The starting design is a nanobody modelled against a DUF5678 domain-containing protein from Planctomycetota. All the structures and binding outcomes here are computed predictions, and none comes from an experiment.

Target sequence: MNMQEFLKNRQQFCPDELAKYAGKFVAWSPDGSRILASDDDEFRLDATIKASGHDPADVLVSFVPYPDEVILGGGGIVE

Starting nanobody: QVQLVETGGGLVQAGGSLRLSCAASGNTSGIAFMGWYRQAPGKQRELVAAIDTEGETLYADSVQGRFTISRDNAKNAVYLQMNSLTPEDTAVYFCNAEKIRYTGRLYLNSYWGQGTQVTVSS

Predicted structure:
């Protein structure tokens, strides 16, 4: 995985499109440019990841917070 | 959980310099990237600079050659030296940490500071 490429592409992913996945886990393509799969249960992602031609063990998975949730590390809920 | 604290923002004249600092605390093991994003009013948040644990850097085209990111591994801190500032650099600057954790699969968790205002007057 080229992590510089991943960061650059993921940063450019449209925030409004990402917000549609609120409350779900998303699997990122290795270059960070697209979402391969989403599910509210991260363990159900593997079939879709495999169908996209990727090894689930090499795919980064993120949780997308709900709108209006305080993002941890941003000074919201730290206790 | 990771907490990020930014310092160093402020008001500066065009052509001037500022240095931003960000320290990470809490459960910092597994942080793969630290960096800076910025958001100007009415615009989307954009990557400014990032640095990985091996010191490899990435810069936005608009800041290449003017900004320098560096990292203090002992303190889990990153710094952004901003030179030759222009009014177009005016924004809230956010520290970011990207943590990779393996517990049977790879998770990527993003953490953000509260932001620090940088204002560049003409």
């Amino acid at each position: 995985m080229n992590m510089q490429e991943f960061l650059k592409n993921r940063q450019q992913f449209c925030p409004d499109e990402l917000a549609k996945y609120a409350g779900k886990f998303v699997a990122w393509s290795p270059d960070g440019s697209r979402i391969l799969a989403s599910d509210d249960d991260e363990f159900r992602l593997d079939a879709t990841i495999k169908a996209s031609g990727h090894d689930p063990a090499d795919v980064l998975v993120s949780f997308v917070p709900y709108p209006d949730e305080v993002i941890l590390g941003g000074g919201g809920i730290v206790e | 959980q990771v907490q990020l604290v930014e310092t160093g923002g402020g008001l500066v004249q065009a052509g001037g310099s500022l240095r931003l600092s960000c320290a990470a605390s809490g459960n910092t093991s597994g942080i793969a990237f630290m960096g800076w994003y910025r958001q100007a009013p009415g615009k989307q948040r954009e990557l400014v600079a990032a640095i990985d644990t091996e010191g490899e850097t990435l810069y936005a085209d608009s800041v290449q050659g003017r900004f320098t990111i560096s990292r203090d591994n002992a303190k889990n801190a990153v710094y952004l030296q901003m030179n030759s500032l222009t009014p177009e650099d005016t924004a809230v600057y956010f520290c970011n940490a990207e943590k990779i954790r393996y517990t049977g699969r790879l998770y990527l968790n993003s953490y953000w500071g509260q932001g620090t205002q940088v204002t560049v007057s003409s």

Residues are numbered sequentially along each chain, not by an antibody scheme. The binder's CDR3 loop lies along a target strand, where binder L106 and L108 form backbone hydrogen bonds with target V61. Around them, binder R105 makes a salt bridge with target D46, binder Y107 hydrogen-bonds to target E42, and binder E98 and S110 engage target R10. CDR1, CDR2 and the framework rest against the target helix carrying M3, L7, K8 and Q11. This design is the first reference, and each round edits whichever design is best so far.

What happens with F to D at position 33, in CDR1, and Y to N at position 107, in CDR3? The design scores far below the reference. Binder F33 lies against target M3 and L7, and binder Y107 against target E42 and V61. The variant cannot be placed reliably, so its contacts are unknown. Trading two aromatic rings for short polar groups probably costs packing, but neither edit can be blamed alone.

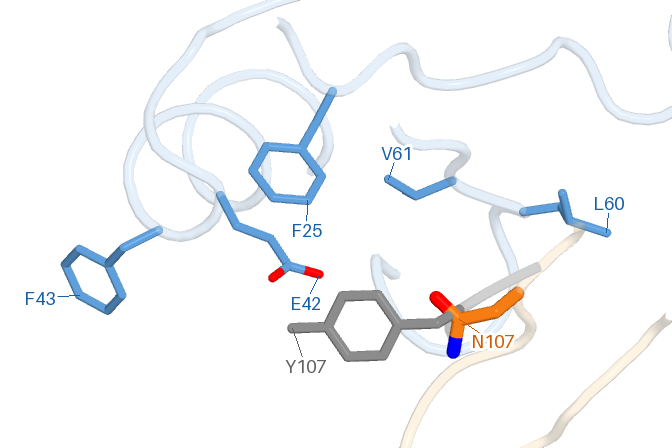
Y to N at position 107 near target E42 and V61, with the old side chain gray, the new one orange and target residues blue. These views use one predicted model apiece and draw its polar contacts as dashes; only those that persist from model to model count as bonds in the text.

How does L to F at position 106, in CDR3, fare? Predicted binding is about the same, and the reference stays. The ring keeps leucine's contact with target L60 but not D58, while binder W112 picks up target V70. The backbone bond to target V61 survives, which may explain why a larger side chain is tolerated.

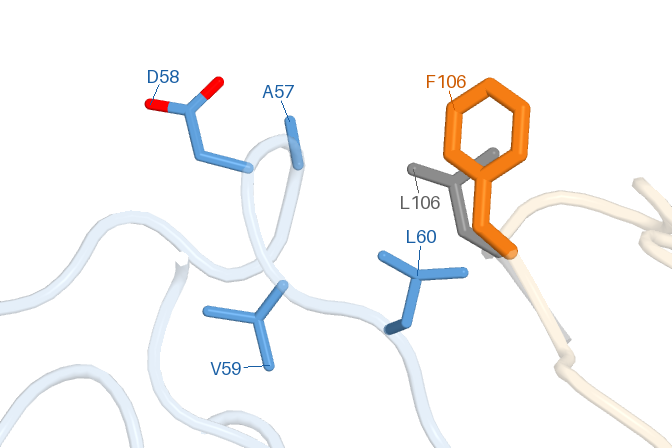
L to F at position 106, beside target D58 and L60.

What about L to F at position 58, in CDR2? It scores level with the reference and is not kept. Either side chain rests on target K8, whose hydrocarbon stem can suit both. Binder L108 loses its backbone bond to target S62 with no evident net cost.

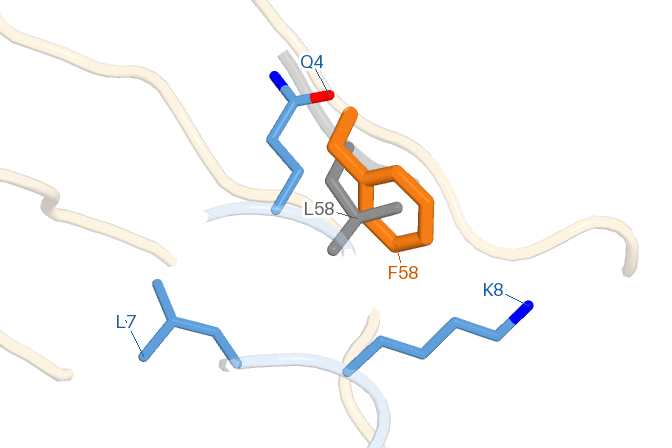
L to F at position 58, with target Q4, L7 and K8.

What comes of F to M at position 33 with L to W at position 108, in CDR3? The result is a poorer predicted binder. In the reference, binder L108 sits among target F6, R10 and L60, while the variant has no dependable placement. Tryptophan may be too bulky for that spot, though the edit at 33 could also contribute.

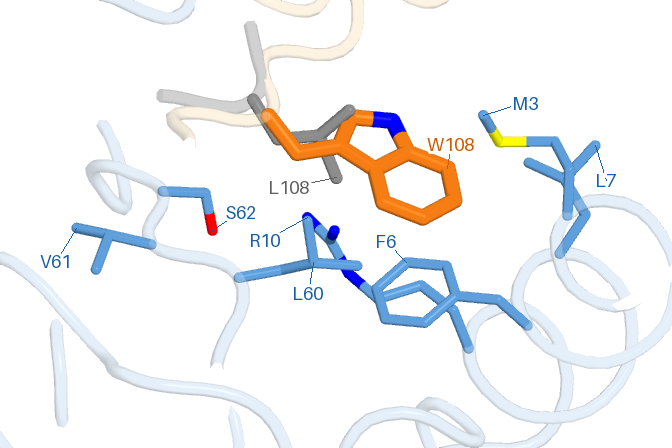
L to W at position 108, among target F6, R10 and L60.

Where do L to I at position 58, L to Y at position 108 and S to G at position 110 lead? The modelled interface deteriorates sharply. The edits replace side chains that touch target K8, fit between target F6 and L60, and hydrogen-bond to target R10. The new arrangement is too uncertain to read. Both rounds with an aromatic residue at 108 lose ground, suggesting that leucine fits better, though neither tests it alone.

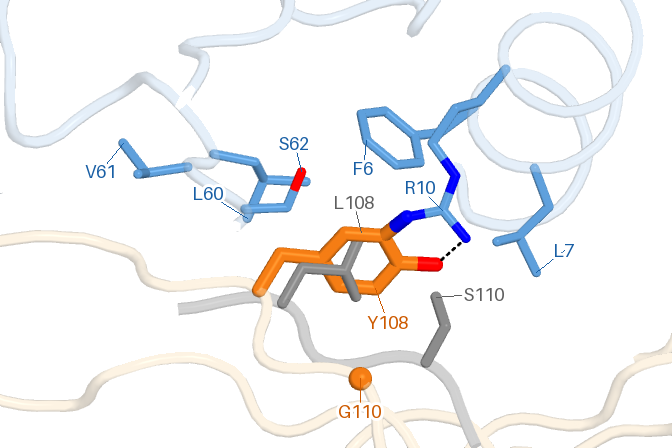
L to Y at position 108 and S to G at position 110, near target F6, R10 and L60.

What follows from D to Y at position 52, in CDR2, plus N to D at position 109 and S to Y at position 110, in CDR3? This design is predicted to bind more tightly and becomes the reference. Where binder D52 has no stable contact, Y52 lies on target L7 and K8 and hydrogen-bonds to Q11. Binder Y110 trades serine's bond to target R10 for packing against L18, S62 and P65. Position 109 makes no lasting contact in either form. The binder shifts, moving its F33 from target M3 and L7 to Q11, and its Y37 onto target P15. Added packing plausibly helps, but this round cannot divide the credit.

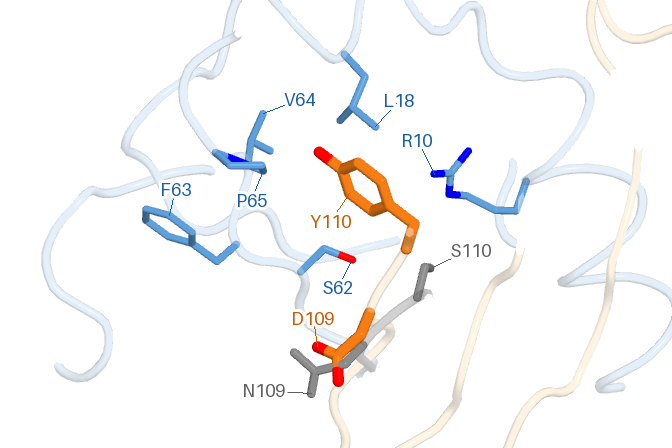
S to Y at position 110 and N to D at position 109, with target R10, L18, S62 and P65.

Does reversing one edit, Y to D at position 52, matter? The prediction hardly moves, so Y52 stays. Aspartate gives up target L7, K8 and Q11 and only grazes Q4, while binder F33 regains target L7. Despite its contacts, the tyrosine seems unnecessary for the previous gain, which points toward 109 or 110.

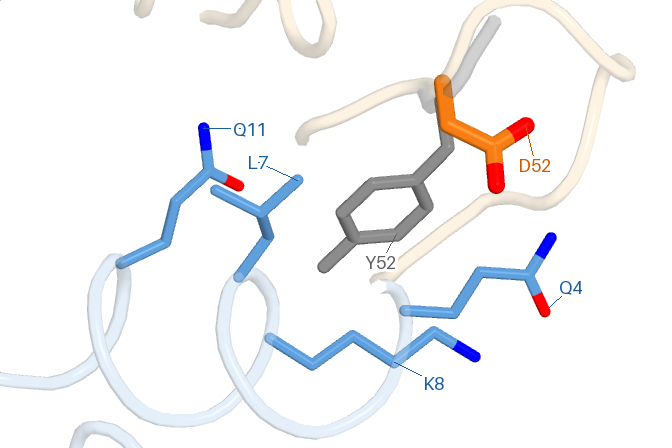
Y to D at position 52, facing target Q4, L7, K8 and Q11.

What does Y to M at position 110 do? The modelled interface improves, and M110 is carried forward. Methionine keeps target L18 and S62 and reaches V64 in place of P65. Elsewhere, binder A32 and F33 settle on target L7. A flexible, nonpolar chain may fit this largely hydrophobic patch better than a rigid ring.

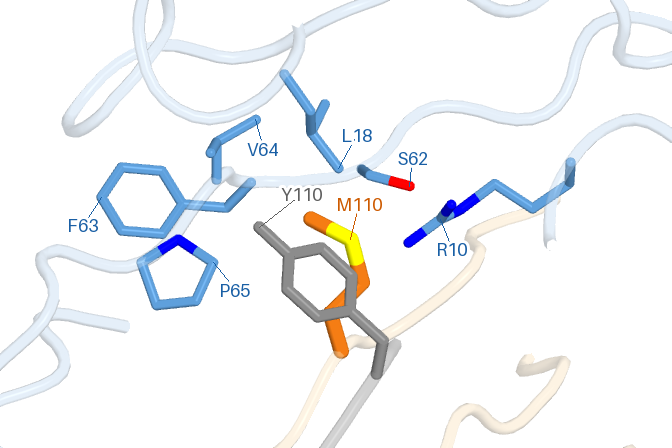
Y to M at position 110, beside target L18, S62, V64 and P65.

How do L to N at position 58, Y to H at position 107 and M to Q at position 110 turn out? They make a poorer predicted binder. In the reference, these positions rest on target Q12, on E42 and V61, and on L18, S62 and V64, respectively. All three replacements merely brush the target, and the binder shifts. More polar side chains appear to pack less well, though their separate effects are unknown.

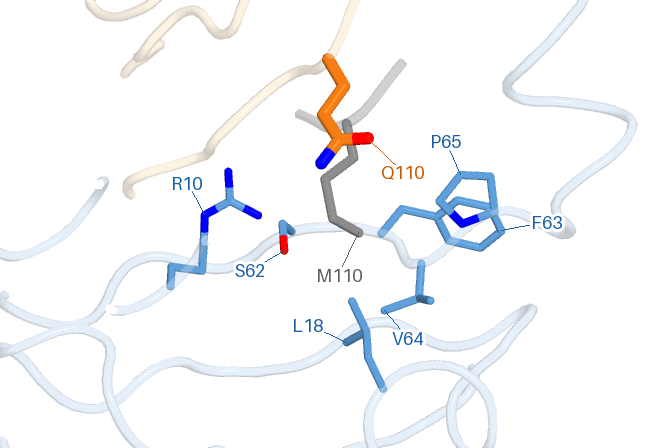
M to Q at position 110, with target R10, L18, V64 and P65.

What is the effect of Y to N at position 52 with L to I at position 106? The design is predicted to bind far more weakly. Binder N52 swaps packing on target L7 and K8 for a hydrogen bond to Q4, while binder I106 retains target L60 and the backbone bond to V61. Other contacts with target L7, Q11 and D16 lapse. These changes do not clearly explain so large a drop, especially as each position has tolerated a different edit.

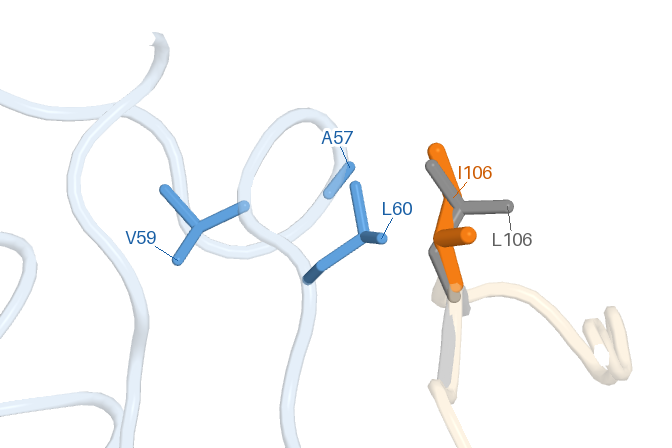
L to I at position 106, near target A57, V59 and L60.

And M to S at position 110, which restores the starting residue? It scores below the reference. Serine leaves target L18, S62 and V64 and only skims E79. The binder moves, and its Y37 loses target P15 and the bond to the Q11 backbone. This single edit suggests that methionine's nonpolar reach helps hold the whole binder in position.

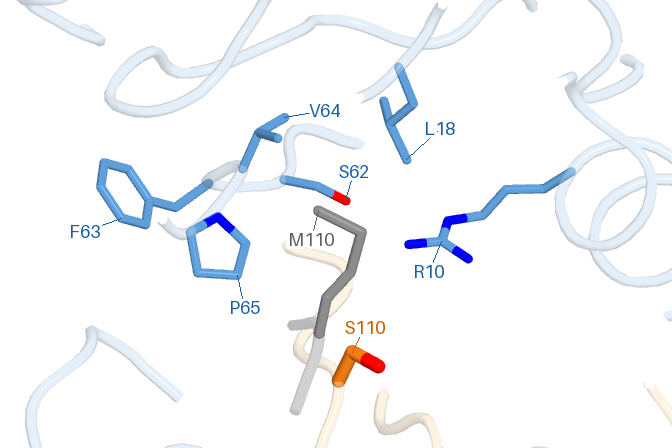
M to S at position 110, with target L18, S62 and V64.

What results from F to G at position 33 and Y to L at position 107? The pair gives a better predicted binder and a new reference. Glycine gives up the ring's packing on target L7 and Q11, scarcely touching L7. Binder L107 keeps target V61 but loses E42. Meanwhile, binder Y37 gains a hydrogen bond to target R10, and binder Y52 and E56 meet target Q4. Removing bulk at 33 may let its neighbours settle against the helix, but this round alone cannot separate the edits.

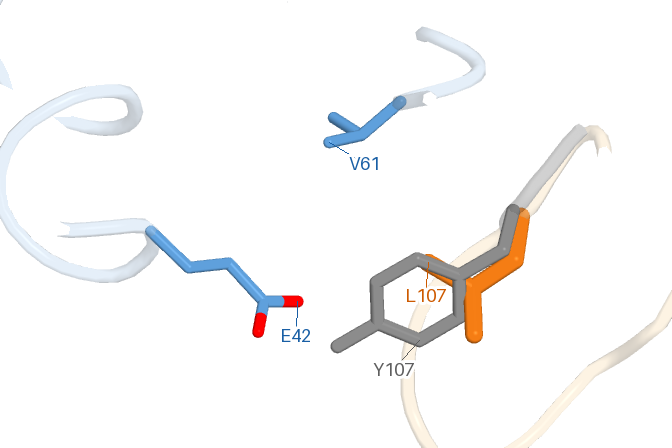
Y to L at position 107, beside target E42 and V61.

How does the design respond to R to M at position 105, in CDR3? The modelled interface deteriorates greatly. Methionine still touches target E42 and V61 and lies against D46, but it cannot form arginine's salt bridge with D46, and the binder shifts. A nonpolar chain between acidic residues is probably a poor substitute for a positive charge.

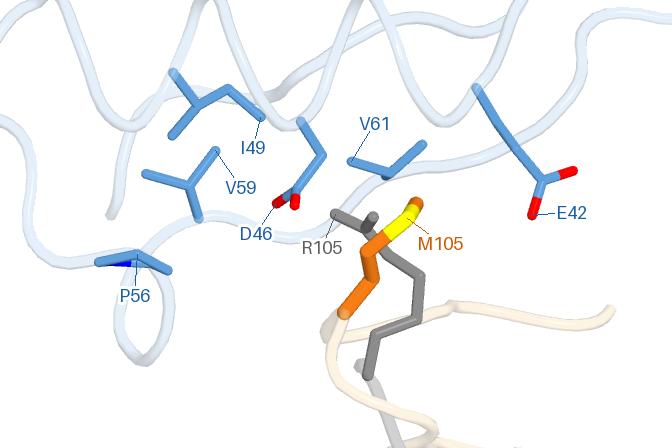
R to M at position 105, among target E42, D46 and V61.

What if the edit is R to Q at position 105? This variant is predicted to bind more weakly than the reference, though the drop is smaller than with methionine. Glutamine keeps only target V61. Its polarity may be easier to accommodate here, but both replacements lose the salt bridge, implying that the charge matters.

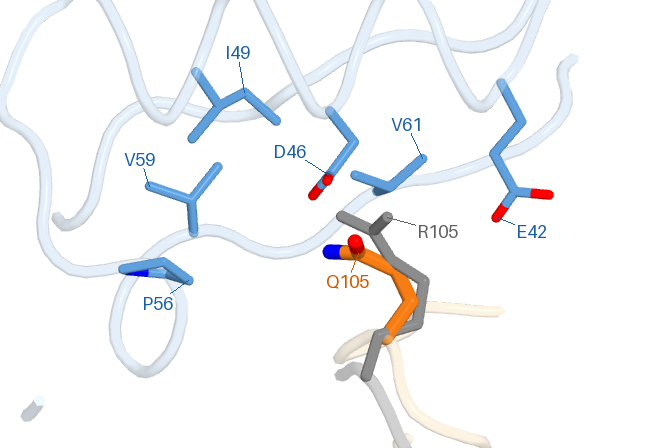
R to Q at position 105, among target E42, D46 and V61.

What changes with E to D at position 56 and L to H at position 58, both in CDR2? The design scores about even, and neither edit is kept. The shorter D56 still hydrogen-bonds to target Q4 but loses the salt bridge with K8. Binder H58 keeps target K8 and lets go of Q12. This salt bridge appears more dispensable than the one at 105.

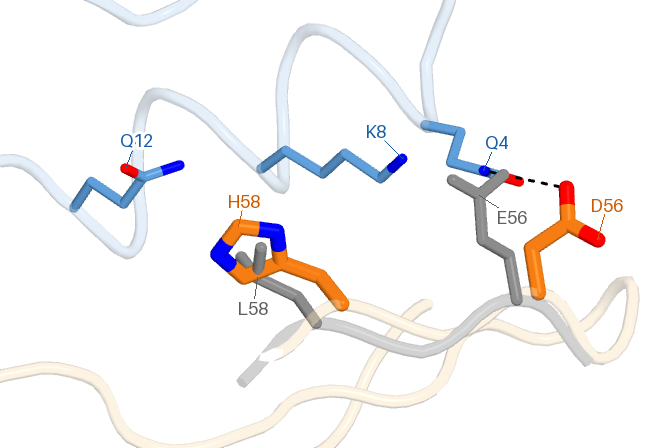
E to D at position 56 and L to H at position 58, with target Q4, K8 and Q12.

Where does L to Y at position 107 leave the design? It scores above the reference and replaces it. Tyrosine keeps target V61 and recovers the packing and hydrogen bond with E42, a bond leucine's side chain cannot make. Binder R105 also gains hydrogen bonds to the backbone of target P56 and V59. The design now differs from the earlier F33, M110 reference only by G33, so glycine is itself a gain, and it probably masked a cost from leucine.

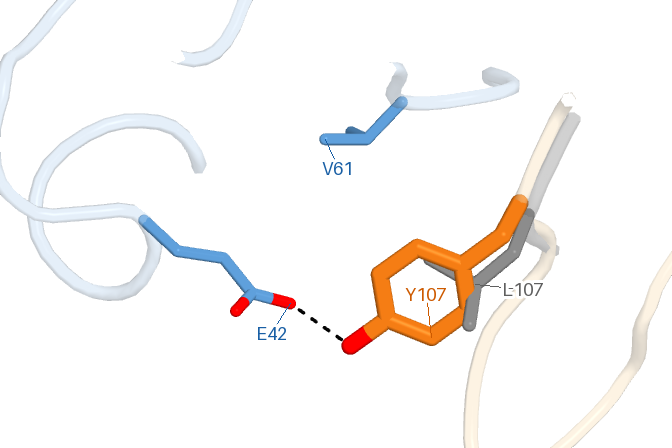
L to Y at position 107, beside target E42 and V61.

This design is the best overall and a far better predicted binder than the start, with a confidently modelled interface. It carries F to G at position 33, D to Y at position 52, N to D at position 109 and S to M at position 110.

Final nanobody: QVQLVETGGGLVQAGGSLRLSCAASGNTSGIAGMGWYRQAPGKQRELVAAIYTEGETLYADSVQGRFTISRDNAKNAVYLQMNSLTPEDTAVYFCNAEKIRYTGRLYLDMYWGQGTQVTVSS

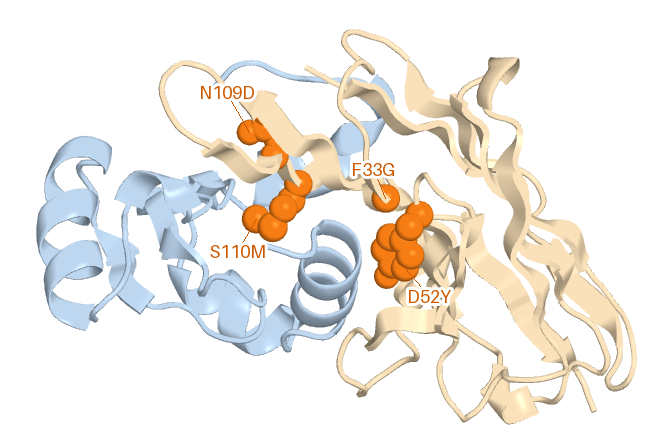
The whole final complex, with the target pale blue, the binder pale orange and side chains that differ from the start as orange spheres.

Against this target, the predictions favor a CDR3 that pairs its backbone with target V61 through binder positions 106 and 108, with leucine or phenylalanine at 106 and probably leucine at 108. They favor a positive arginine at 105 for target D46, a tyrosine at 107 to pack and hydrogen-bond with target E42, and a flexible, nonpolar methionine at 110 beside target L18. Along the target helix from Q4 to Q11, where binder Y37, Y52, E56 and E98 make contact, they prefer glycine to phenylalanine at 33. Positions 52, 56 and 58 tolerate some variation, and D109 has no demonstrated role.

The clearest things to avoid are an uncharged residue at 105, serine at 110 and leucine at 107. Aromatic residues at 108, smaller polar residues at 107, glutamine at 110 and the pairing of N52 with I106 also look unfavorable, although that evidence comes only from combined edits.